# Fitting an antibody to a charged helix and its neighbouring loops

A surface that mixes lysine and arginine with acidic residues poses an awkward problem: a charge that suits one residue may repel the next, and polar groups stripped of water need new partners. This site, on a putative restriction endonuclease from the Bathymodiolus azoricus thioautotrophic gill symbiont, combined such a helix with loops bearing tyrosine and glycine.

Target sequence: MSTAQGNMADIVCDYGDFGLTVEVTMQGGQRQYETEGEPVTRHLAKVKRETDKPAYCFFIAPNINEACIAYFYGLHKINISYYGGKSTIVPLPLSIFLKNG

Starting antibody Fv: VH: DVQLQESGPSLVKPSQTLSLTCSVTGDSVTSKRWSWIRKFPGNRLEYMGFVGYDGETFYNPSLKSRISITRDTSKNQYYLDLNSVTTEDTATYYCANFNEDYWGQGTLVTVSA VL: DIVLTQSPATLSVTPGNSVSLSCRASQSVENQLHWYQQKSHESPRLLIKYASQLVSGIPSRFSGSGSGTDFTLSINSVETEDFGMYFCQQRETDLVTFGGGTKLEIK

Modelled complex:
């Protein structure tokens, strides 16, 4: 369920053994990385802190900018203490999300 | 019931490594972020860092070059190593998990020649 | 580092009276502010989590309020068992910080 509070992910799910955030944006252009990259990562880190569990994120947009893909790939590989360690943020373009429809 | 218990030497000489063990019973050392906190004389609390779910660590930047937090899943323990101690590292050391409010009893470590 | 400034440093009170303890953060911590009690020779004990949520088992005379940078712990009708140290703690980031503490003592 999305929240209106600015420091939280659109959807946060707790599956007992892990958390899941879902971030949805219609931003698909050059500014996608600039406007979505850090907030999505920070929201995921907050879930890890609040639940004491591993957490993962789905980032859903019409198109996924290559800068975002590179950013999220780097976060998956590099332990960054500010974001609670390594971050797994899976970019999902809407065409792939809706494929086989 | 979850219990945390610190153990290790109560006296360490300057320049040596302070090494402490936290034994966890009733929960898994892999299920949560497990922290070390210390309380200096004069009641100042300092967060030292954690070891978490996947073995990931976070360290207070003020201690970064000197601190290591590790775990042994087969013994269900996690550890604090603080290198190159000085008398300013004299404190009561606690192991803890904040979200569940689990704390050990605390162990006083004195750094003295 | 997010600095938490607690005031007053010492608060003297006659049992039965009510008190308020202040914690001020150097930048917003939203609701990620928690209150602990620590009596002599004991480990800290959580009283209030997320600024205002009373922890199960803590007497209802304790309450918390505030958000952002200004937070208050209130104790309505202080009892003799309440004397000791009180610390605020923020967990807005992984670098957890604590306030300097307020000593609550008998007047």
């Amino acid at each position: 369920m999305s929240t209106a509070q600015g420091n939280m992910a659109d959807i946060v799910c707790d599956y007992g053994d892990f958390g899941l955030t879902v971030e949805v944006t219609m931003q698909g252009g050059q500014r996608q990385y600039e406007t979505e990259g850090e907030p999505v990562t920070r929201h995921l880190a907050k879930v890890k802190r609040e639940t004491d569990k591993p957490a993962y994120c789905f980032f859903i947009a019409p198109n996924i900018n290559e800068a975002c893909i590179a950013y999220f790939y780097g976060l998956h590989k590099i332990n960054i203490s500010y974001y609670g360690g390594k971050s797994t943020i899976v970019p999902l373009p809407l065409s792939i999300f809706l494929k086989n429809g | 019931d979850v219990q945390l218990q610190e153990s290790g030497p109560s006296l360490v000489k300057p320049s040596q490594t302070l090494s402490l063990t936290c034994s966890v019973t009733g929960d898994s050392v892999t299920s949560k972020r497990w922290s070390w906190i210390r309380k200096f004389p004069g009641n100042r609390l300092e967060y030292m860092g954690f070891v978490g779910y996947d073995g990931e660590t976070f360290y207070n930047p003020s201690l970064k070059s000197r601190i290591s937090i590790t775990r042994d899943t087969s013994k269900n323990q996690y550890y604090l190593d603080l290198n190159s101690v000085t008398t300013e590292d004299t404190a009561t050391y606690y192991c803890a998990n904040f979200n569940e409010d689990y704390w050990g009893q605390g162990t006083l470590v004195t750094v003295s020649a | 580092d997010i600095v938490l400034t607690q005031s007053p440093a010492t608060l003297s009170v006659t049992p039965g009276n009510s008190v308020s303890l202040s914690c001020r953060a150097s930048q917003s911590v939203e609701n990620q502010l928690h209150w602990y009690q620590q009596k002599s020779h004991e480990s800290p004990r959580l009283l209030i989590k997320y600024a205002s949520q009373l922890v199960s088992g803590i007497p209802s005379r304790f309450s918390g309020s505030g958000s952002g940078t200004d937070f208050t712990l209130s104790i309505n009708s202080v009892e003799t068992e309440d004397f000791g140290m009180y610390f605020c703690q923020q967990r807005e980031t992984d670098l957890v910080t604590f306030g300097g503490g307020t000593k609550l003592e008998i007047k």

All structures and binding outcomes here were computed, and none came from an assay. H: and L: mark the binder's heavy and light chains, each numbered sequentially, while target residues carry no prefix.

At the start, H:R33, H:N97 and H:N99 hydrogen-bonded to D52, L:D94 formed a salt bridge with R49, and H:F58 rested against S81. This design served as the first lead.

## Round 1: H:N97Y/L:Y50I

Swapping in H:N97Y/L:Y50I left a far weaker predicted binder, and the pair was dropped. H:N97 had hydrogen-bonded to D52, while L:Y50 only grazed E50. The variant could not be placed reliably, so crowding of D52 by the bulky tyrosine remained a conjecture.

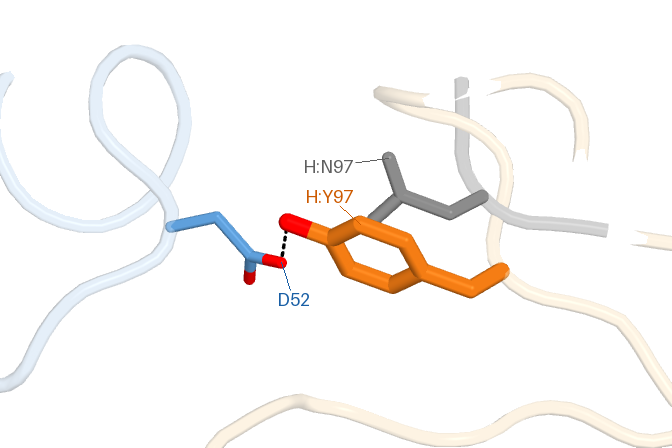
H:N97Y is shown near D52, with the old side chain gray, the new one orange and target residues blue. Throughout, dashed lines are the polar contacts of just the one model drawn; some don't hold up in repeat predictions, and the text doesn't count them.

## Round 2: H:F58A

With H:F58A in place, predicted binding rose, and the variant became the current lead. Alanine kept the packing against S81. Elsewhere in CDR-H2, H:F50 gained contact with G84, and the backbones of H:T57 and H:Y59 hydrogen-bonded to N79 and S81, respectively. Removing the ring probably let the two loops settle closer together.

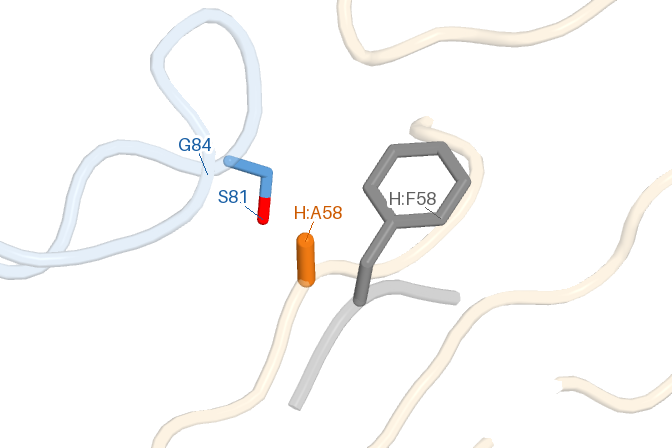
H:F58A is shown with target S81 and G84.

## Round 3: H:F98Y/L:Q32E

Predicted affinity for H:F98Y/L:Q32E went down sharply, so the current lead stood. H:F98 had made no lasting target contact, and L:Q32 had only brushed K46 and E50. No dependable complex emerged, and those sparse contacts did not explain the loss.

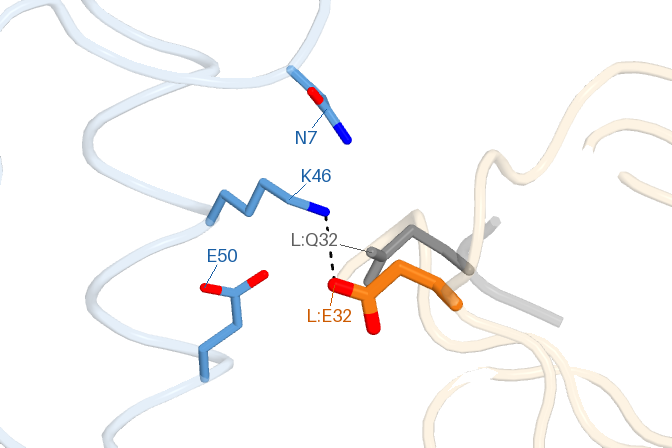
L:Q32E is shown with target N7, K46 and E50.

## Round 4: H:S31D/H:N97D

The binder bearing H:S31D/H:N97D fell far short of the current lead in predicted binding and was set aside. Position H:31 still skimmed D52, but H:D97 lost the asparagine's hydrogen bond to it, and H:N99 let go of R49 and D52. H:E56 gained a salt bridge to K48 and H:F98 met R49, while H:R33 came near the like-charged K48. Replacing an amide donor with a carboxylate plausibly repelled D52, though either new acid could have contributed.

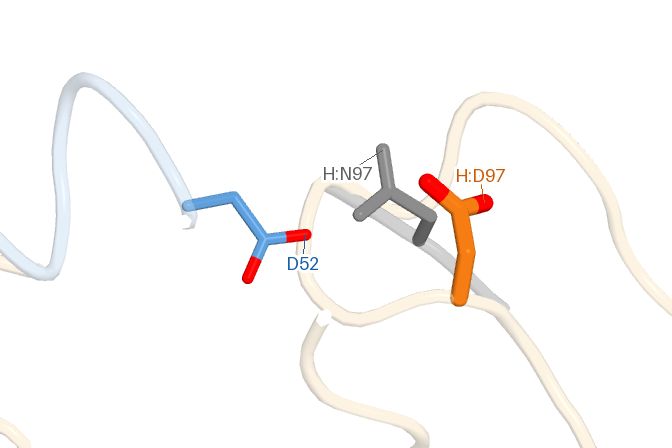
H:N97D is shown with target D52.

## Round 5: H:E56D/L:Q32D

H:E56D/L:Q32D amounted to an upgrade in predicted binding, and both replacements were carried forward. The shorter H:D56 kept the hydrogen bond to the K86 backbone, added a salt bridge to K86 and packed against G85. L:D32 sat near E50, a potential repulsion. H:R33 and L:D94 gained packing against R49, L:D94 left Y83, and L:E92 hydrogen-bonded to N7. The fit at K86 seemed the likelier benefit, but the pair was not separated.

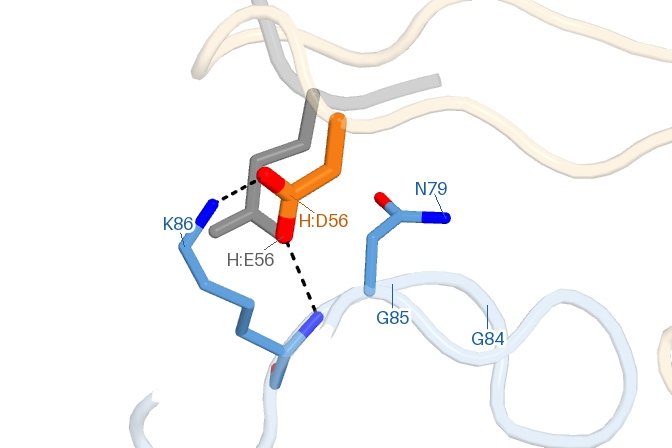
H:E56D is shown with target N79, G84, G85 and K86.

## Round 6: H:D56E/H:A58F

Introducing H:D56E/H:A58F made the modelled binder much weaker, and neither reversion was kept. Glutamate gave up G85 and K86 and merely grazed G84. Phenylalanine still met S81, but the contacts gained by H:F50, H:T57 and H:Y59 in round 2 vanished. This supported the idea that short side chains allowed a closer approach here.

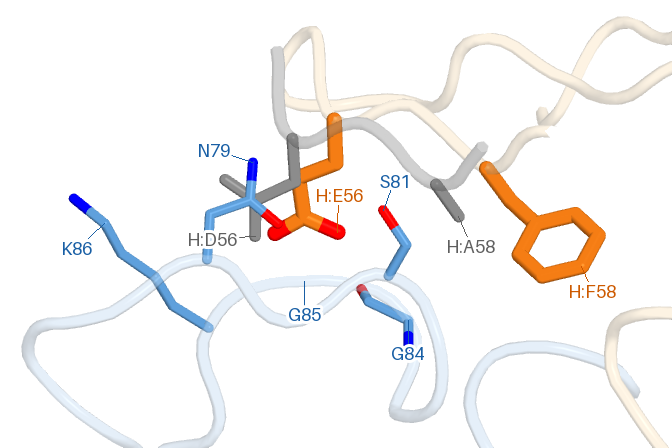
H:D56E/H:A58F is shown with target N79, S81, G84, G85 and K86.

## Round 7: H:S31E/L:E92Y

With H:S31E/L:E92Y in place, computed binding stayed about level, and the current lead was retained. H:E31, like serine, hardly reached D52. L:Y92 lost the hydrogen bond to N7 but kept the one to R49, which used the binder's backbone. L:L95 gained packing against S81 and Y82, perhaps offsetting the loss.

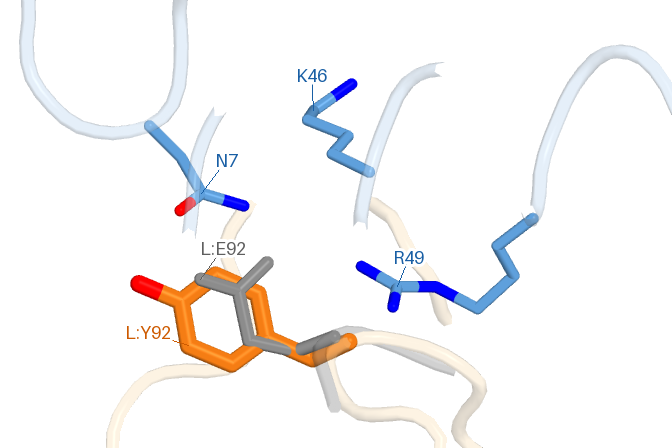
L:E92Y is shown with target N7, K46 and R49.

## Round 8: H:N99Q/L:T93Y

Predicted affinity for H:N99Q/L:T93Y dropped steeply, and the pair was discarded. H:N99 had hydrogen-bonded to D52 and the R49 backbone, while L:T93 had leaned on Y82. The variant's placement was too uncertain to read. A longer amide might have missed its partners, or the new ring might have crowded Y82.

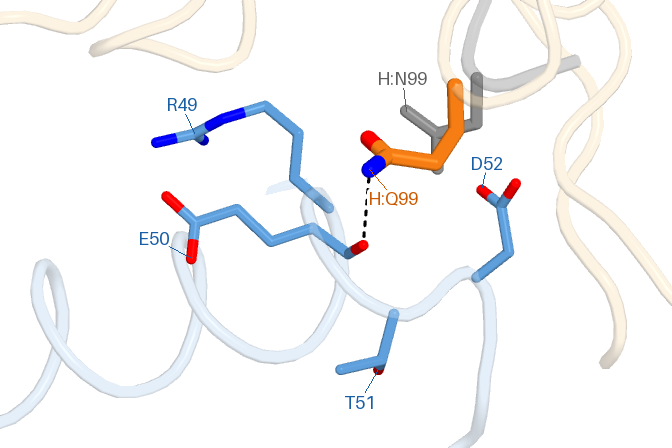
H:N99Q is shown with target R49, E50, T51 and D52.

## Round 9: H:D56E/L:D32E

The binder bearing H:D56E/L:D32E underperformed the current lead in the predictions and was not kept. H:E56 again traded G85 and K86 for a glancing contact with G84, and L:E32 remained near the like-charged E50. H:A58 gained packing against G84, but H:Y53 lost its packing against K53 and L:E92 its bond to N7. Since the charges were unchanged, side-chain length was the likely cause.

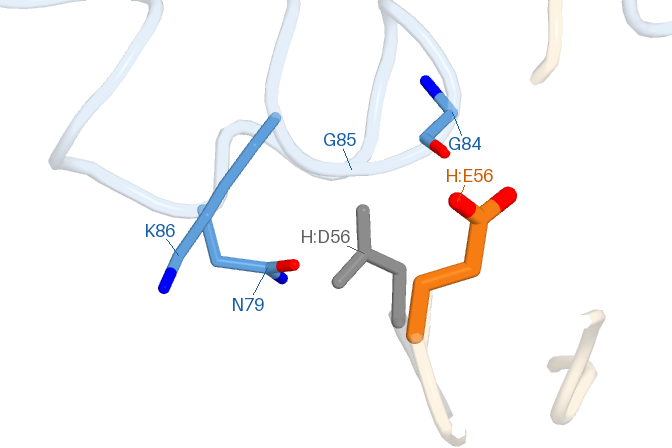
H:D56E is shown with target N79, G84, G85 and K86.

## Round 10: H:R33V

H:R33V was a large downgrade to predicted binding, so arginine stayed. This CDR-H1 residue had lain against K48 and R49 while its backbone hydrogen-bonded to D52. Valine yielded no trustworthy bound structure. Its short, branched side chain probably could not replace arginine's long packing surface and may have disturbed the backbone too.

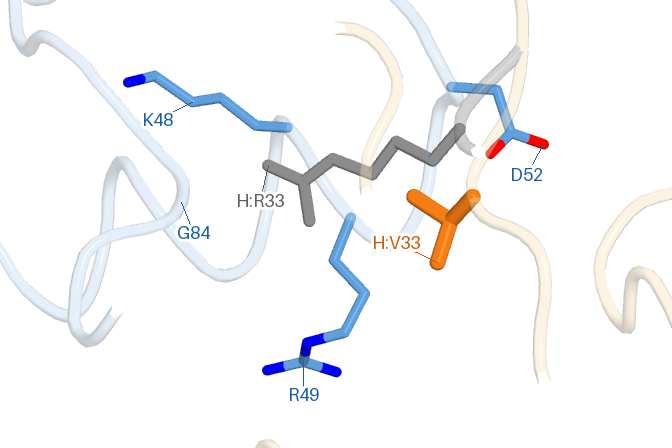
H:R33V is shown with target K48, R49, D52 and G84.

## Round 11: L:D32S/L:Y50F

Swapping in L:D32S/L:Y50F left a roughly equal predicted binder, and the current lead stood. Serine removed the negative charge beside E50, and phenylalanine packed against E50 where tyrosine had only brushed it. Both looked chemically helpful, so the level result suggested that this patch contributed little.

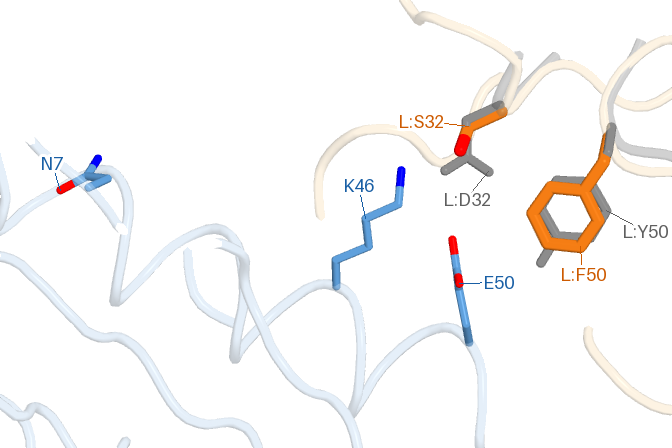
L:D32S/L:Y50F is shown with target N7, K46 and E50.

## Round 12: L:Y50N

With L:Y50N in place, modelled binding held about steady, and the replacement was not adopted. The faint CDR-L2 contact with E50 disappeared, while L:L95 picked up packing against S81 and Y82. An aromatic ring at L:50 appeared dispensable.

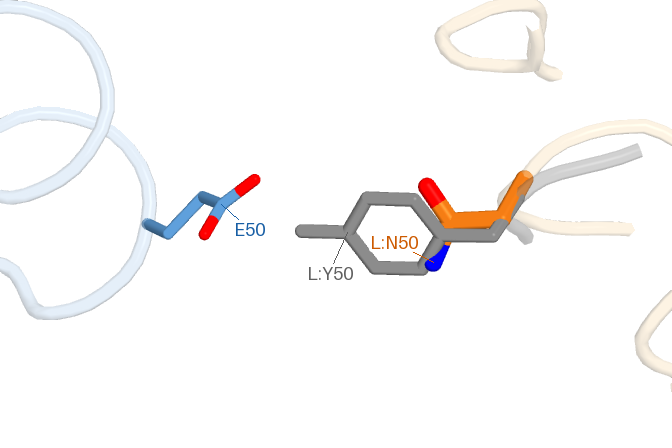
L:Y50N is shown with target E50.

## Round 13: H:Y53H/H:E100K

Predicted affinity for H:Y53H/H:E100K went up, making it the current lead. Histidine preserved the packing against D52, K53 and P54 but hydrogen-bonded to the backbone of D52 instead of K53. H:T57 added a hydrogen bond to N79, and H:N99 lost its bond to D52. Neither residue at H:100 steadily contacted the target. The smaller ring may have fitted better, or the charge reversal may have acted indirectly.

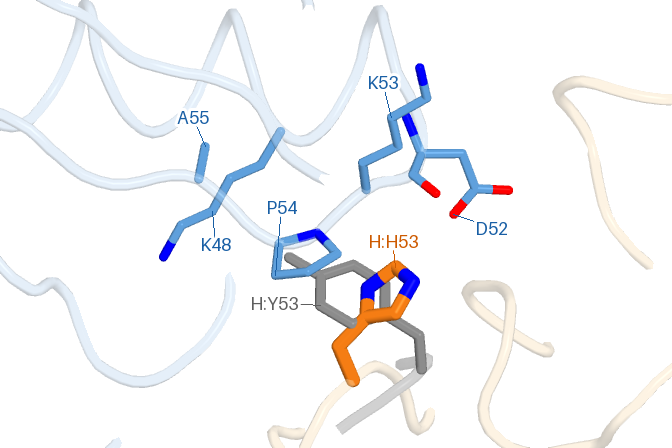
H:Y53H is shown with target K48, D52, K53, P54 and A55.

## Round 14: L:T93V

The binder bearing L:T93V was predicted to perform much like the current lead, which was retained. Threonine had packed against Y82, whereas the similarly sized valine only skimmed R49 and Y82. Neither the hydroxyl nor firm packing seemed essential at this CDR-L3 position.

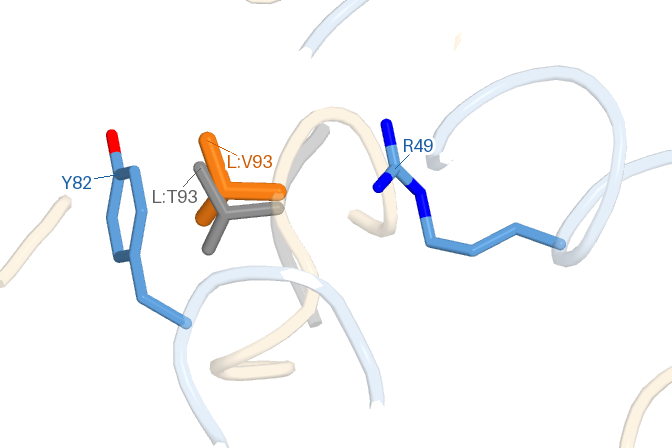
L:T93V is shown with target R49 and Y82.

## Round 15: H:N97L/L:D94S

H:N97L/L:D94S proved a major downgrade to computed binding and was dropped. Leucine could not supply asparagine's hydrogen bond to D52. Serine kept the bond to the G84 backbone but lost the R49 salt bridge and the packing against R49 and G84. H:N99 also lost a hydrogen bond to the E50 backbone. Both D52 and R49 were thus deprived of a polar partner, and either loss could have driven the decline.

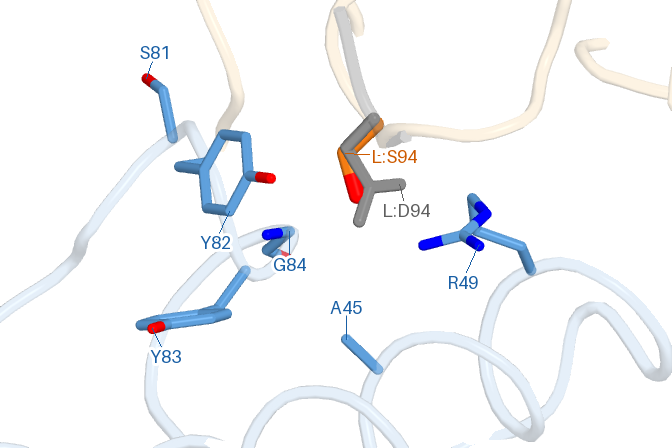
L:D94S is shown with target A45, R49, S81, Y82, Y83 and G84.

## Round 16: H:F50I/H:Y59F

Introducing H:F50I/H:Y59F gave a weaker predicted binder, leaving the current lead unchanged. Isoleucine lost the ring's contact with G84, while H:F59 preserved the backbone hydrogen bond to S81. H:A58 gained packing against G84, and H:R33 slipped off K48. Glycine leaves its backbone accessible to a flat ring, so H:F50I was the likelier cause, though it was not tested alone.

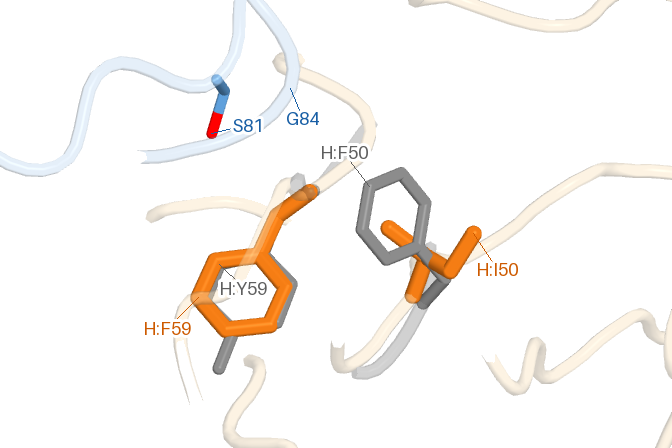
H:F50I/H:Y59F is shown with target S81 and G84.

## Round 17: H:H53Y/H:D56E

With H:H53Y/H:D56E in place, predicted binding fell, and both reversions were discarded. Tyrosine kept the packing against D52, K53 and P54 but moved the hydrogen bond back to the K53 backbone. Glutamate made only loose contacts around K86, forfeiting the salt bridge and hydrogen bond, and H:T57 lost a bond to N79. The pattern at H:56 echoed rounds 6 and 9.

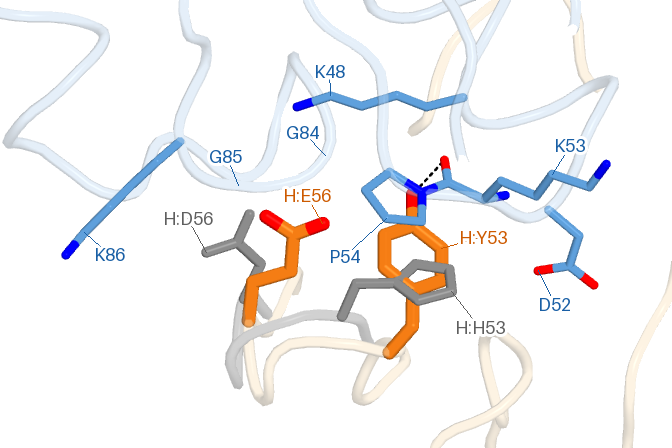
H:H53Y/H:D56E is shown with target K48, D52 to P54, and G84 to K86.

## Round 18: L:R91Y/L:D94Q

Predicted affinity for L:R91Y/L:D94Q went far down, so the current lead stood. L:Y91 packed against R49 but lost the backbone hydrogen bond to it. Neutral L:Q94 gave up the R49 salt bridge, instead bonding to the A45 backbone and packing against A45, Y82, Y83 and G84. Although R49 found new partners in H:F98 and L:D32, H:N97 lost its bond to D52 and H:N99 its bonds to the helix backbone. The added contacts apparently could not replace that polar network.

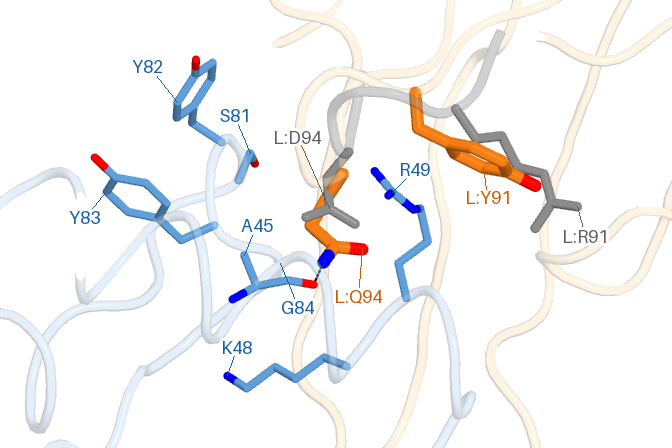
L:R91Y/L:D94Q is shown with target A45, K48, R49, and S81 to G84.

## The resulting design

The best design was the lead from round 13, carrying H:Y53H/H:E56D/H:F58A/H:E100K/L:Q32D. Its predicted binding was far better than that of the start, and its interface was modelled with confidence.

Final sequence: VH: DVQLQESGPSLVKPSQTLSLTCSVTGDSVTSKRWSWIRKFPGNRLEYMGFVGHDGDTAYNPSLKSRISITRDTSKNQYYLDLNSVTTEDTATYYCANFNKDYWGQGTLVTVSA VL: DIVLTQSPATLSVTPGNSVSLSCRASQSVENDLHWYQQKSHESPRLLIKYASQLVSGIPSRFSGSGSGTDFTLSINSVETEDFGMYFCQQRETDLVTFGGGTKLEIK

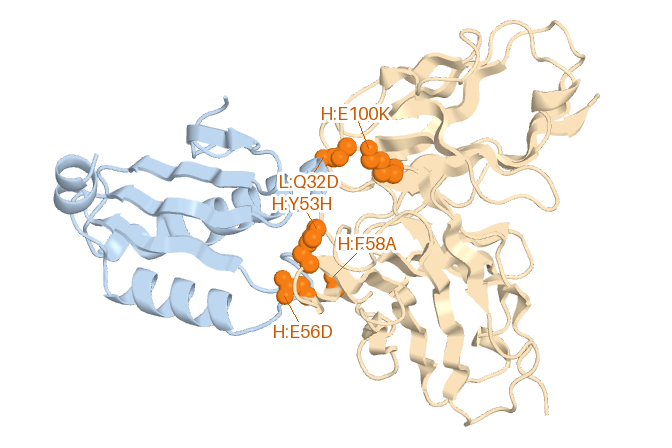
The whole final complex is shown with the target pale blue, the binder pale orange and side chains that differ from the start as orange spheres.

## What this target wants from a binder

Along the target loop from N79 to K86, the predictions favored a close approach by CDR-H2. That meant a small residue at H:58, the only gain isolated by a single replacement, with the H:57 and H:59 backbones reaching N79 and S81. Paired replacements also pointed to aspartate at H:56 for K86 and an aromatic ring at H:50 for G84.

Around the helix and D52, they favored arginine at H:33, short amide donors at H:97 and H:99, and aspartate at L:94 facing R49, supported by backbone bonds from L:91 and L:92. Of these, only H:33 was tested alone. Histidine at H:53 fitted against D52 to P54, though its gain was shared with H:E100K. Changes near E50, tyrosine at L:92 and valine at L:93 appeared in variants with little change in predicted binding.

The predictions argued against bulk at H:58, glutamate at H:56, valine at H:33, and combinations that stripped polar partners from D52 and R49. Matching charge was not enough in these models, since side chains also needed a length that suited their partners.